# Substitutions in an antibody Fv against Ligilactobacillus FlgN

Target, FlgN: MNEAEFQRNLTRFKAVLKREKRYLIKNDGEKVTETVSQKEKFIPIFENYDGPVSDKTKAMIDEIQELQSVNLMLTNQAIAFQKTLMDAIQANLKQPSGTYSKYKQMPKESSVSLVDQQA

Starting Fv: VH: QITLKESGPTLVKPTQTLTLTCTFSGFSQGWFRPIVSWIRQPPGKALEWLASIRLFDRKAYNPSLKSRLTVTKDTSKNQVVLTMTNMDPVDTATYYCARVVNRANRYWGQGTLVTVSS VL: DIQMTQSPSSLSTSVGDRVTITCRASQDISNYLAWYQQKPGKAPKLLIYDATSLQSGVASRFSGSGSGTDFTFTISSLQPEDVATYFCQQTYSYPLTFGQGTKLEIK

Binder residues carry H: or L: for the heavy or light chain, numbered sequentially along each; unprefixed residues belong to FlgN. All structures and outcomes here are computed rather than measured.

In the starting model, CDR-H1 covers a hydrophobic patch formed by F6, L10, F46, I61 and I64. CDR-H2 and CDR-H3 meet the more polar stretch from E47 to D50, while CDR-L3 lies against FlgN's C-terminal tail.

## H:L55→V

H:L55→V is expected to give a weaker binder than the start. The CDR-H2 leucine rests against F46 and E47, and with valine the Fv cannot be placed reliably. The shorter, β-branched side chain may fit that surface poorly.

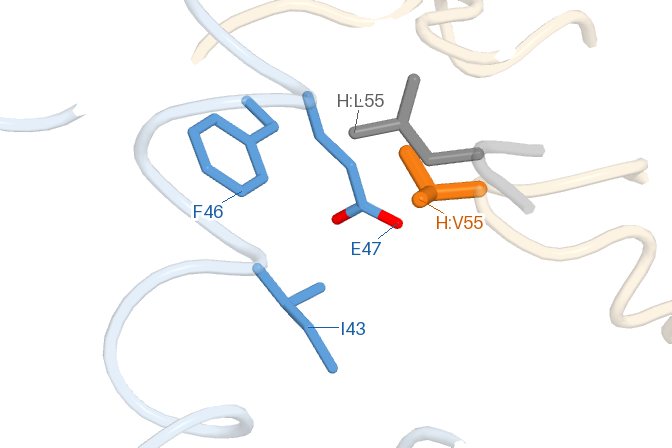
H:L55→V beside I43, F46 and E47, with the old side chain gray, the new one orange and target residues blue. Throughout, dashed lines are the polar contacts of just the one model drawn; only those that persist from model to model count as bonds in the text.

## H:W31→F/H:N102→H

This candidate, H:W31→F/H:N102→H, is also expected to be a weaker binder. H:W31 lies among L10, F46, I61 and I64 and hydrogen-bonds to the I61 backbone, while the H:N102 backbone bonds to N48. No dependable pose emerges afterwards. Phenylalanine is smaller and lacks the indole NH, a plausible cost, though neither substitution is tested alone.

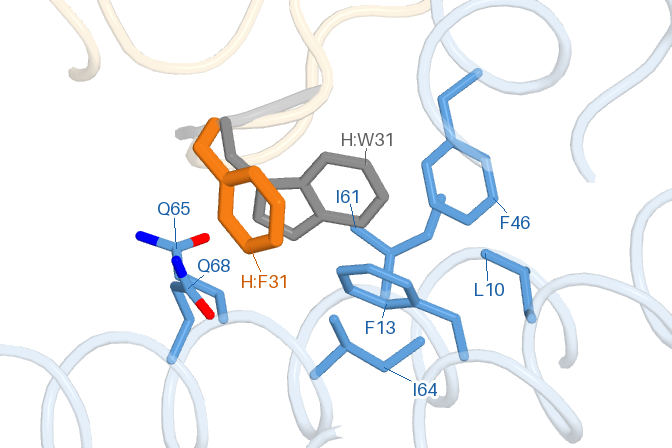
H:W31→F among target residues including L10, F46, I61 and I64.

## H:L55→I/L:Y94→P

A weaker binder is expected from H:L55→I/L:Y94→P. It alters both the leucine on F46 and E47 and the CDR-L3 tyrosine along Q117 to A119, leaving the pose uncertain. Isoleucine is β-branched like valine, and proline restricts the backbone, so either could be responsible.

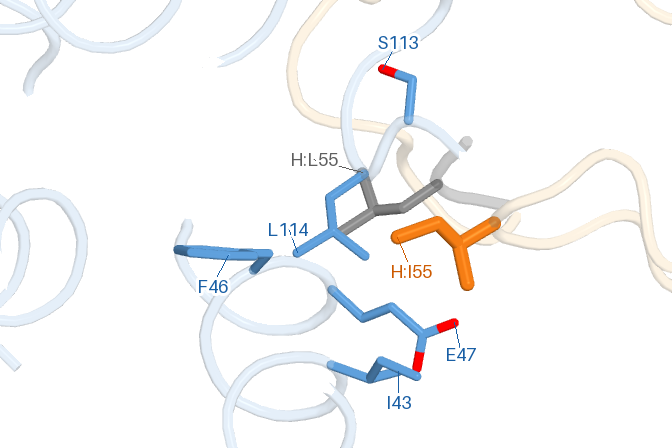
H:L55→I near I43, F46, E47 and L114.

## H:I35→S

With H:I35→S, the Fv is expected to be a stronger binder and becomes the running best. The CDR-H1 isoleucine presses against E47, whereas serine only grazes it. A small polar group probably suits that carboxylate better than a bulky hydrocarbon. Elsewhere, H:R58 trades V115 for I43, and packing is lost between H:I2 and D50 and between H:Q29 and I61.

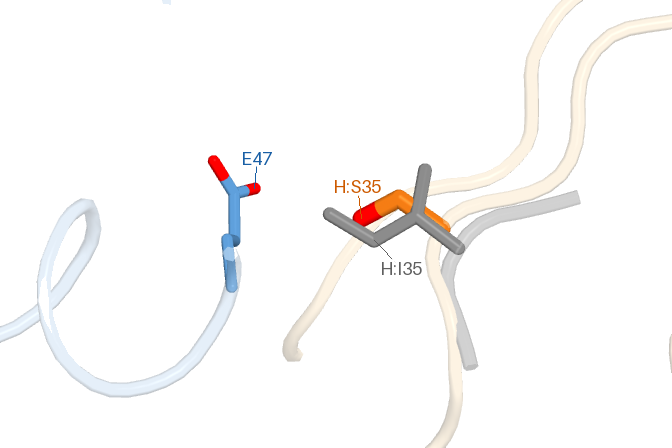
H:I35→S next to E47.

## H:Q29→V

H:Q29→V is expected to make a weaker binder than the new running best. The CDR-H1 glutamine hydrogen-bonds to D62; valine has no polar side-chain group and finds no lasting contact. H:F32 gains F46, but H:F27 loses K58 and H:R54 loses a salt bridge to D116. Reaching D62 seems useful.

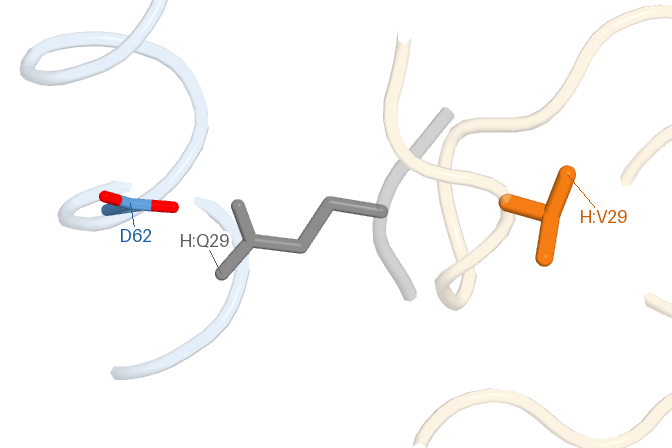
H:Q29→V next to D62.

## H:R54→K/H:R103→M

The H:R54→K/H:R103→M candidate is expected to be a much weaker binder. H:R54, in CDR-H2, forms salt bridges with E47 and D116 and bonds to the Q118 backbone, while H:R103, in CDR-H3, bonds to the A119 backbone. The new complex has no trustworthy pose. Lysine keeps the charge without arginine's broad hydrogen-bonding group, and methionine keeps neither, so both may contribute.

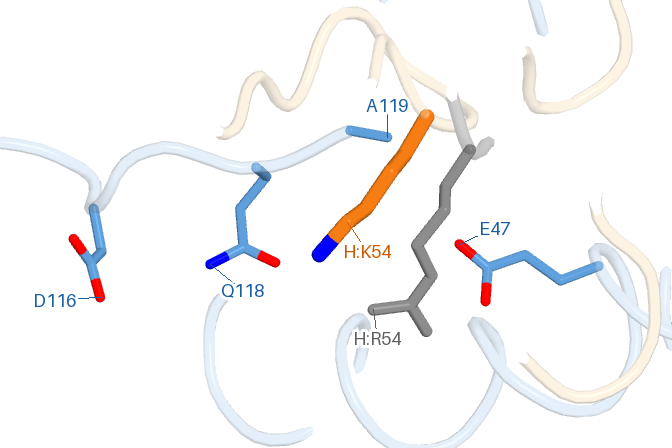
H:R54→K with E47, D116, Q118 and A119.

## L:Y92→D

For L:Y92→D, the expectation is a weaker binder. This CDR-L3 position loses its backbone-to-backbone hydrogen bond with A119, and the Fv shifts. Despite gains that include an H:R99 salt bridge to D50, H:R54 releases D116 and Q118, and H:F56 leaves V112. A looser hold on the tail may explain the result.

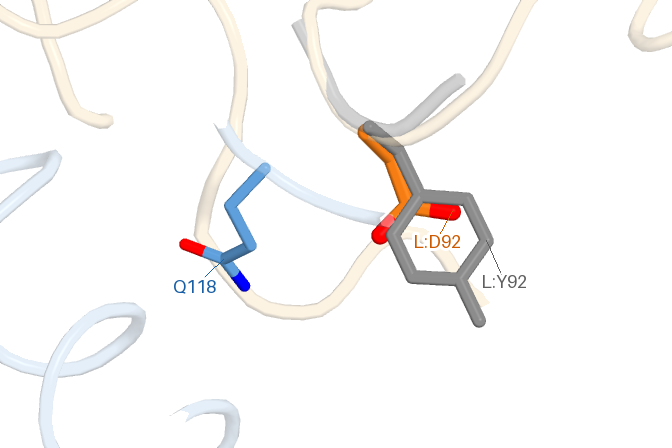
L:Y92→D near Q118.

## H:Q29→K/H:V100→F

H:Q29→K/H:V100→F is expected to yield a far weaker binder. Beforehand, H:Q29 bonds to D62 and H:V100, in CDR-H3, just brushes E47; afterwards the placement is unclear. Lysine could in principle pair with D62, and phenylalanine might crowd its loop, but the contacts do not settle the cause.

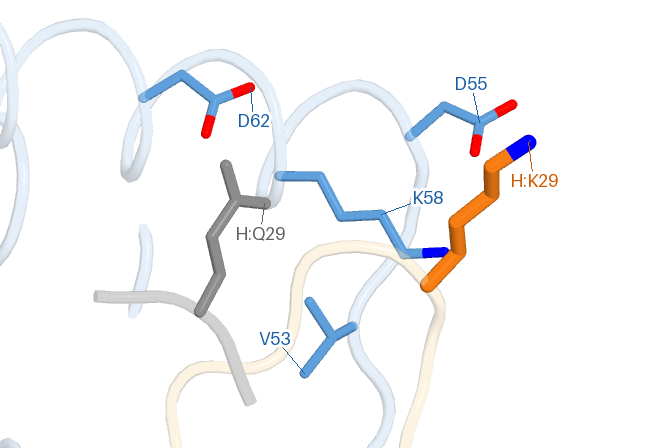
H:Q29→K overlaid on the earlier pose, with V53, D55, K58 and D62.

## H:R99→L

On its own, H:R99→L is expected to produce a much weaker binder. This CDR-H3 arginine hydrogen-bonds to the Y49 backbone and lies against D50. Leucine offers neither a side-chain donor nor a positive charge, which probably explains why no convincing pose remains.

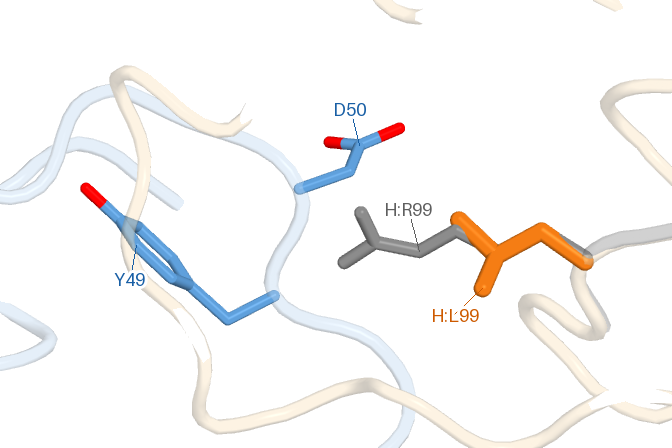
H:R99→L overlaid on the earlier pose, beside Y49 and D50.

## H:R54→A/H:N102→K

A far weaker binder is likewise expected with H:R54→A/H:N102→K. Alanine removes the group that engages E47, D116 and Q118, and lysine replaces an asparagine bonded to N48 through both backbone and side chain. The pose is unresolved. Losing the arginine is the likelier cause, but it is not isolated.

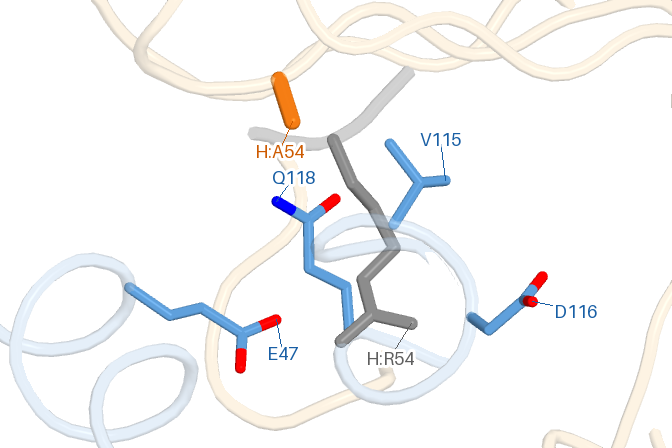
H:R54→A with E47, V115, D116 and Q118.

## H:R58→S

Carrying H:R58→S, the Fv is expected to be a weaker binder. The CDR-H2 arginine lies across I43 and L114, whereas serine bonds to the V115 backbone in a different overall pose. That bond apparently does not make up for the long side chain's packing.

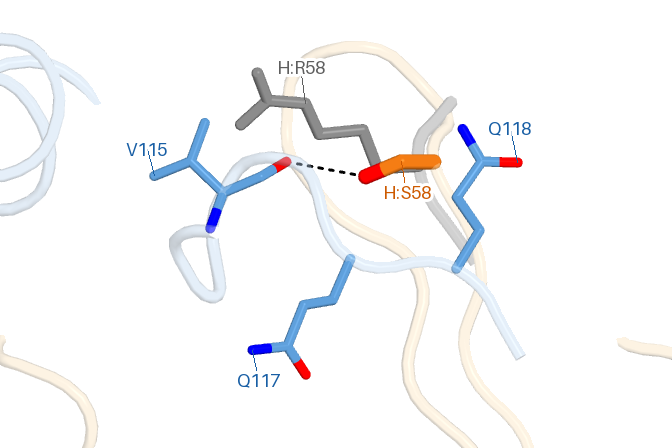
H:R58→S near V115, Q117 and Q118, with the old binder overlaid on the new pose.

## H:Q29→Y/L:Y94→R

H:Q29→Y/L:Y94→R is expected to be a stronger binder, and both substitutions join H:I35→S in the running best. H:Y29 keeps the hydrogen bond to D62 and adds packing against K58, I61 and D62. L:R94 gives up the tyrosine's contact with A119 without finding a stable partner here.

Nearby, H:F32 gains Y49 and H:R54 settles against E47, while H:F27 leaves K58 and I61 and H:W31 leaves Q68. The new tyrosine's combination of ring and hydroxyl is an attractive explanation, although the pair must share the credit.

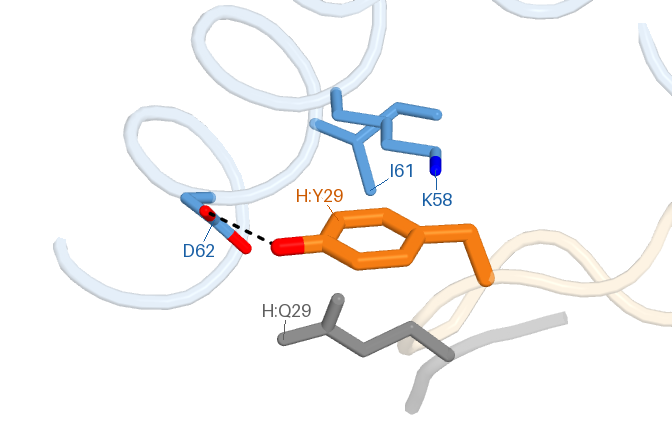
H:Q29→Y with K58, I61 and D62.

## H:Y29→Q/H:R54→V

Against that running best, H:Y29→Q/H:R54→V is expected to be a much weaker binder. It removes both the ring on K58, I61 and D62 and the charge paired with E47, and no reliable complex is modelled. This again suggests that H:R54 matters, though it never changes alone.

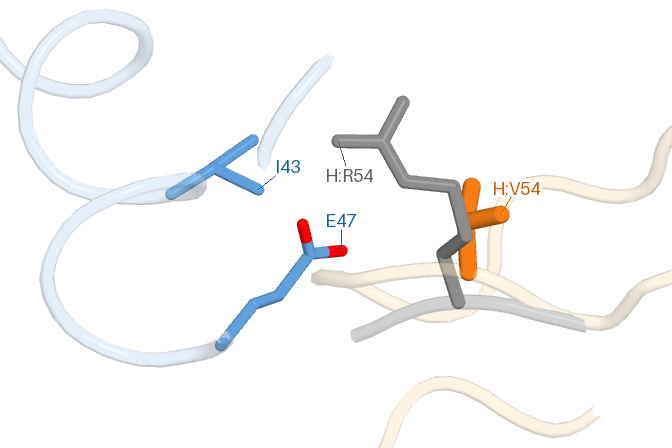
H:R54→V overlaid on the earlier pose, near I43 and E47.

## H:F32→E/H:S35→E

The expectation for H:F32→E/H:S35→E is a far weaker binder. H:F32 nestles among F6, F46, Y49 and I61, and H:S35 now hydrogen-bonds to E47. The candidate has no clear pose. One glutamate would put charge in a hydrophobic pocket and the other would face an acid, both probably unfavorable.

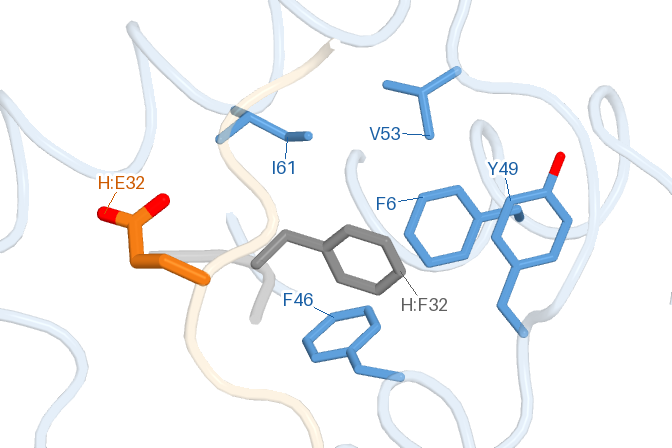
H:F32→E overlaid on the earlier pose, among F6, F46, Y49, V53 and I61.

## H:N102→H/L:L96→P

H:N102→H/L:L96→P is expected to give a stronger binder and becomes the running best. Histidine preserves the backbone bond to N48 and adds packing against it. Neither leucine nor proline at L:96 holds a persistent target contact, so any effect there may be indirect. The histidine also appears in the unfavorable pair with H:W31→F, so its own contribution remains uncertain.

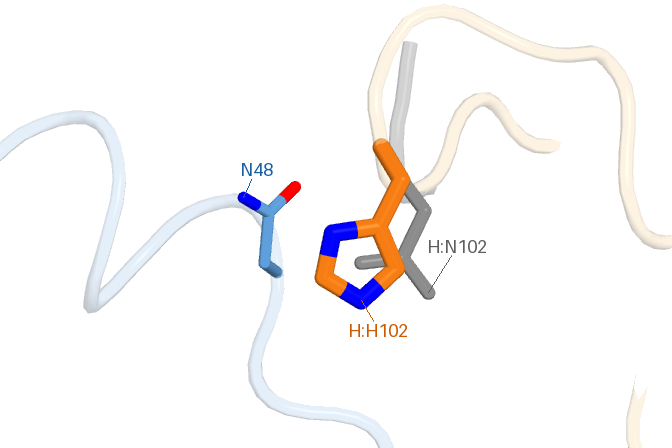
H:N102→H next to N48.

## The overall best design and what FlgN wants

Final Fv: VH: QITLKESGPTLVKPTQTLTLTCTFSGFSYGWFRPSVSWIRQPPGKALEWLASIRLFDRKAYNPSLKSRLTVTKDTSKNQVVLTMTNMDPVDTATYYCARVVHRANRYWGQGTLVTVSS VL: DIQMTQSPSSLSTSVGDRVTITCRASQDISNYLAWYQQKPGKAPKLLIYDATSLQSGVASRFSGSGSGTDFTFTISSLQPEDVATYFCQQTYSRPPTFGQGTKLEIK

This design carries H:Q29→Y/H:I35→S/H:N102→H/L:Y94→R/L:L96→P and is expected to be a much stronger binder than the start. In its confidently modelled interface, H:R99 and H:R106 form salt bridges with D50, H:R58 pairs with D116, and L:R94 bonds to the Q118 backbone.

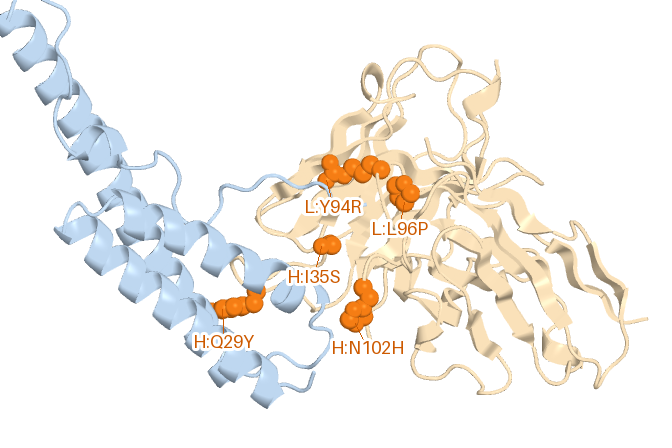
The final complex, with FlgN pale blue, the Fv pale orange and side chains that differ from the start as orange spheres.

The predictions favor aromatics on the hydrophobic patch: tryptophan at H:31, phenylalanine at H:32, and at H:29 a tyrosine that also reaches D62. They favor arginines at H:54, H:58 and H:99, facing E47, D116 and D50 respectively, along with leucine at H:55 and a small polar residue at H:35. Histidine at H:102 fits beside N48, though its support, like that for H:Y29 and the light-chain substitutions, comes only from a pair. They argue against trimming those arginines, shrinking the hydrophobic anchors, or adding acids in the pocket, beside E47 or at L:92.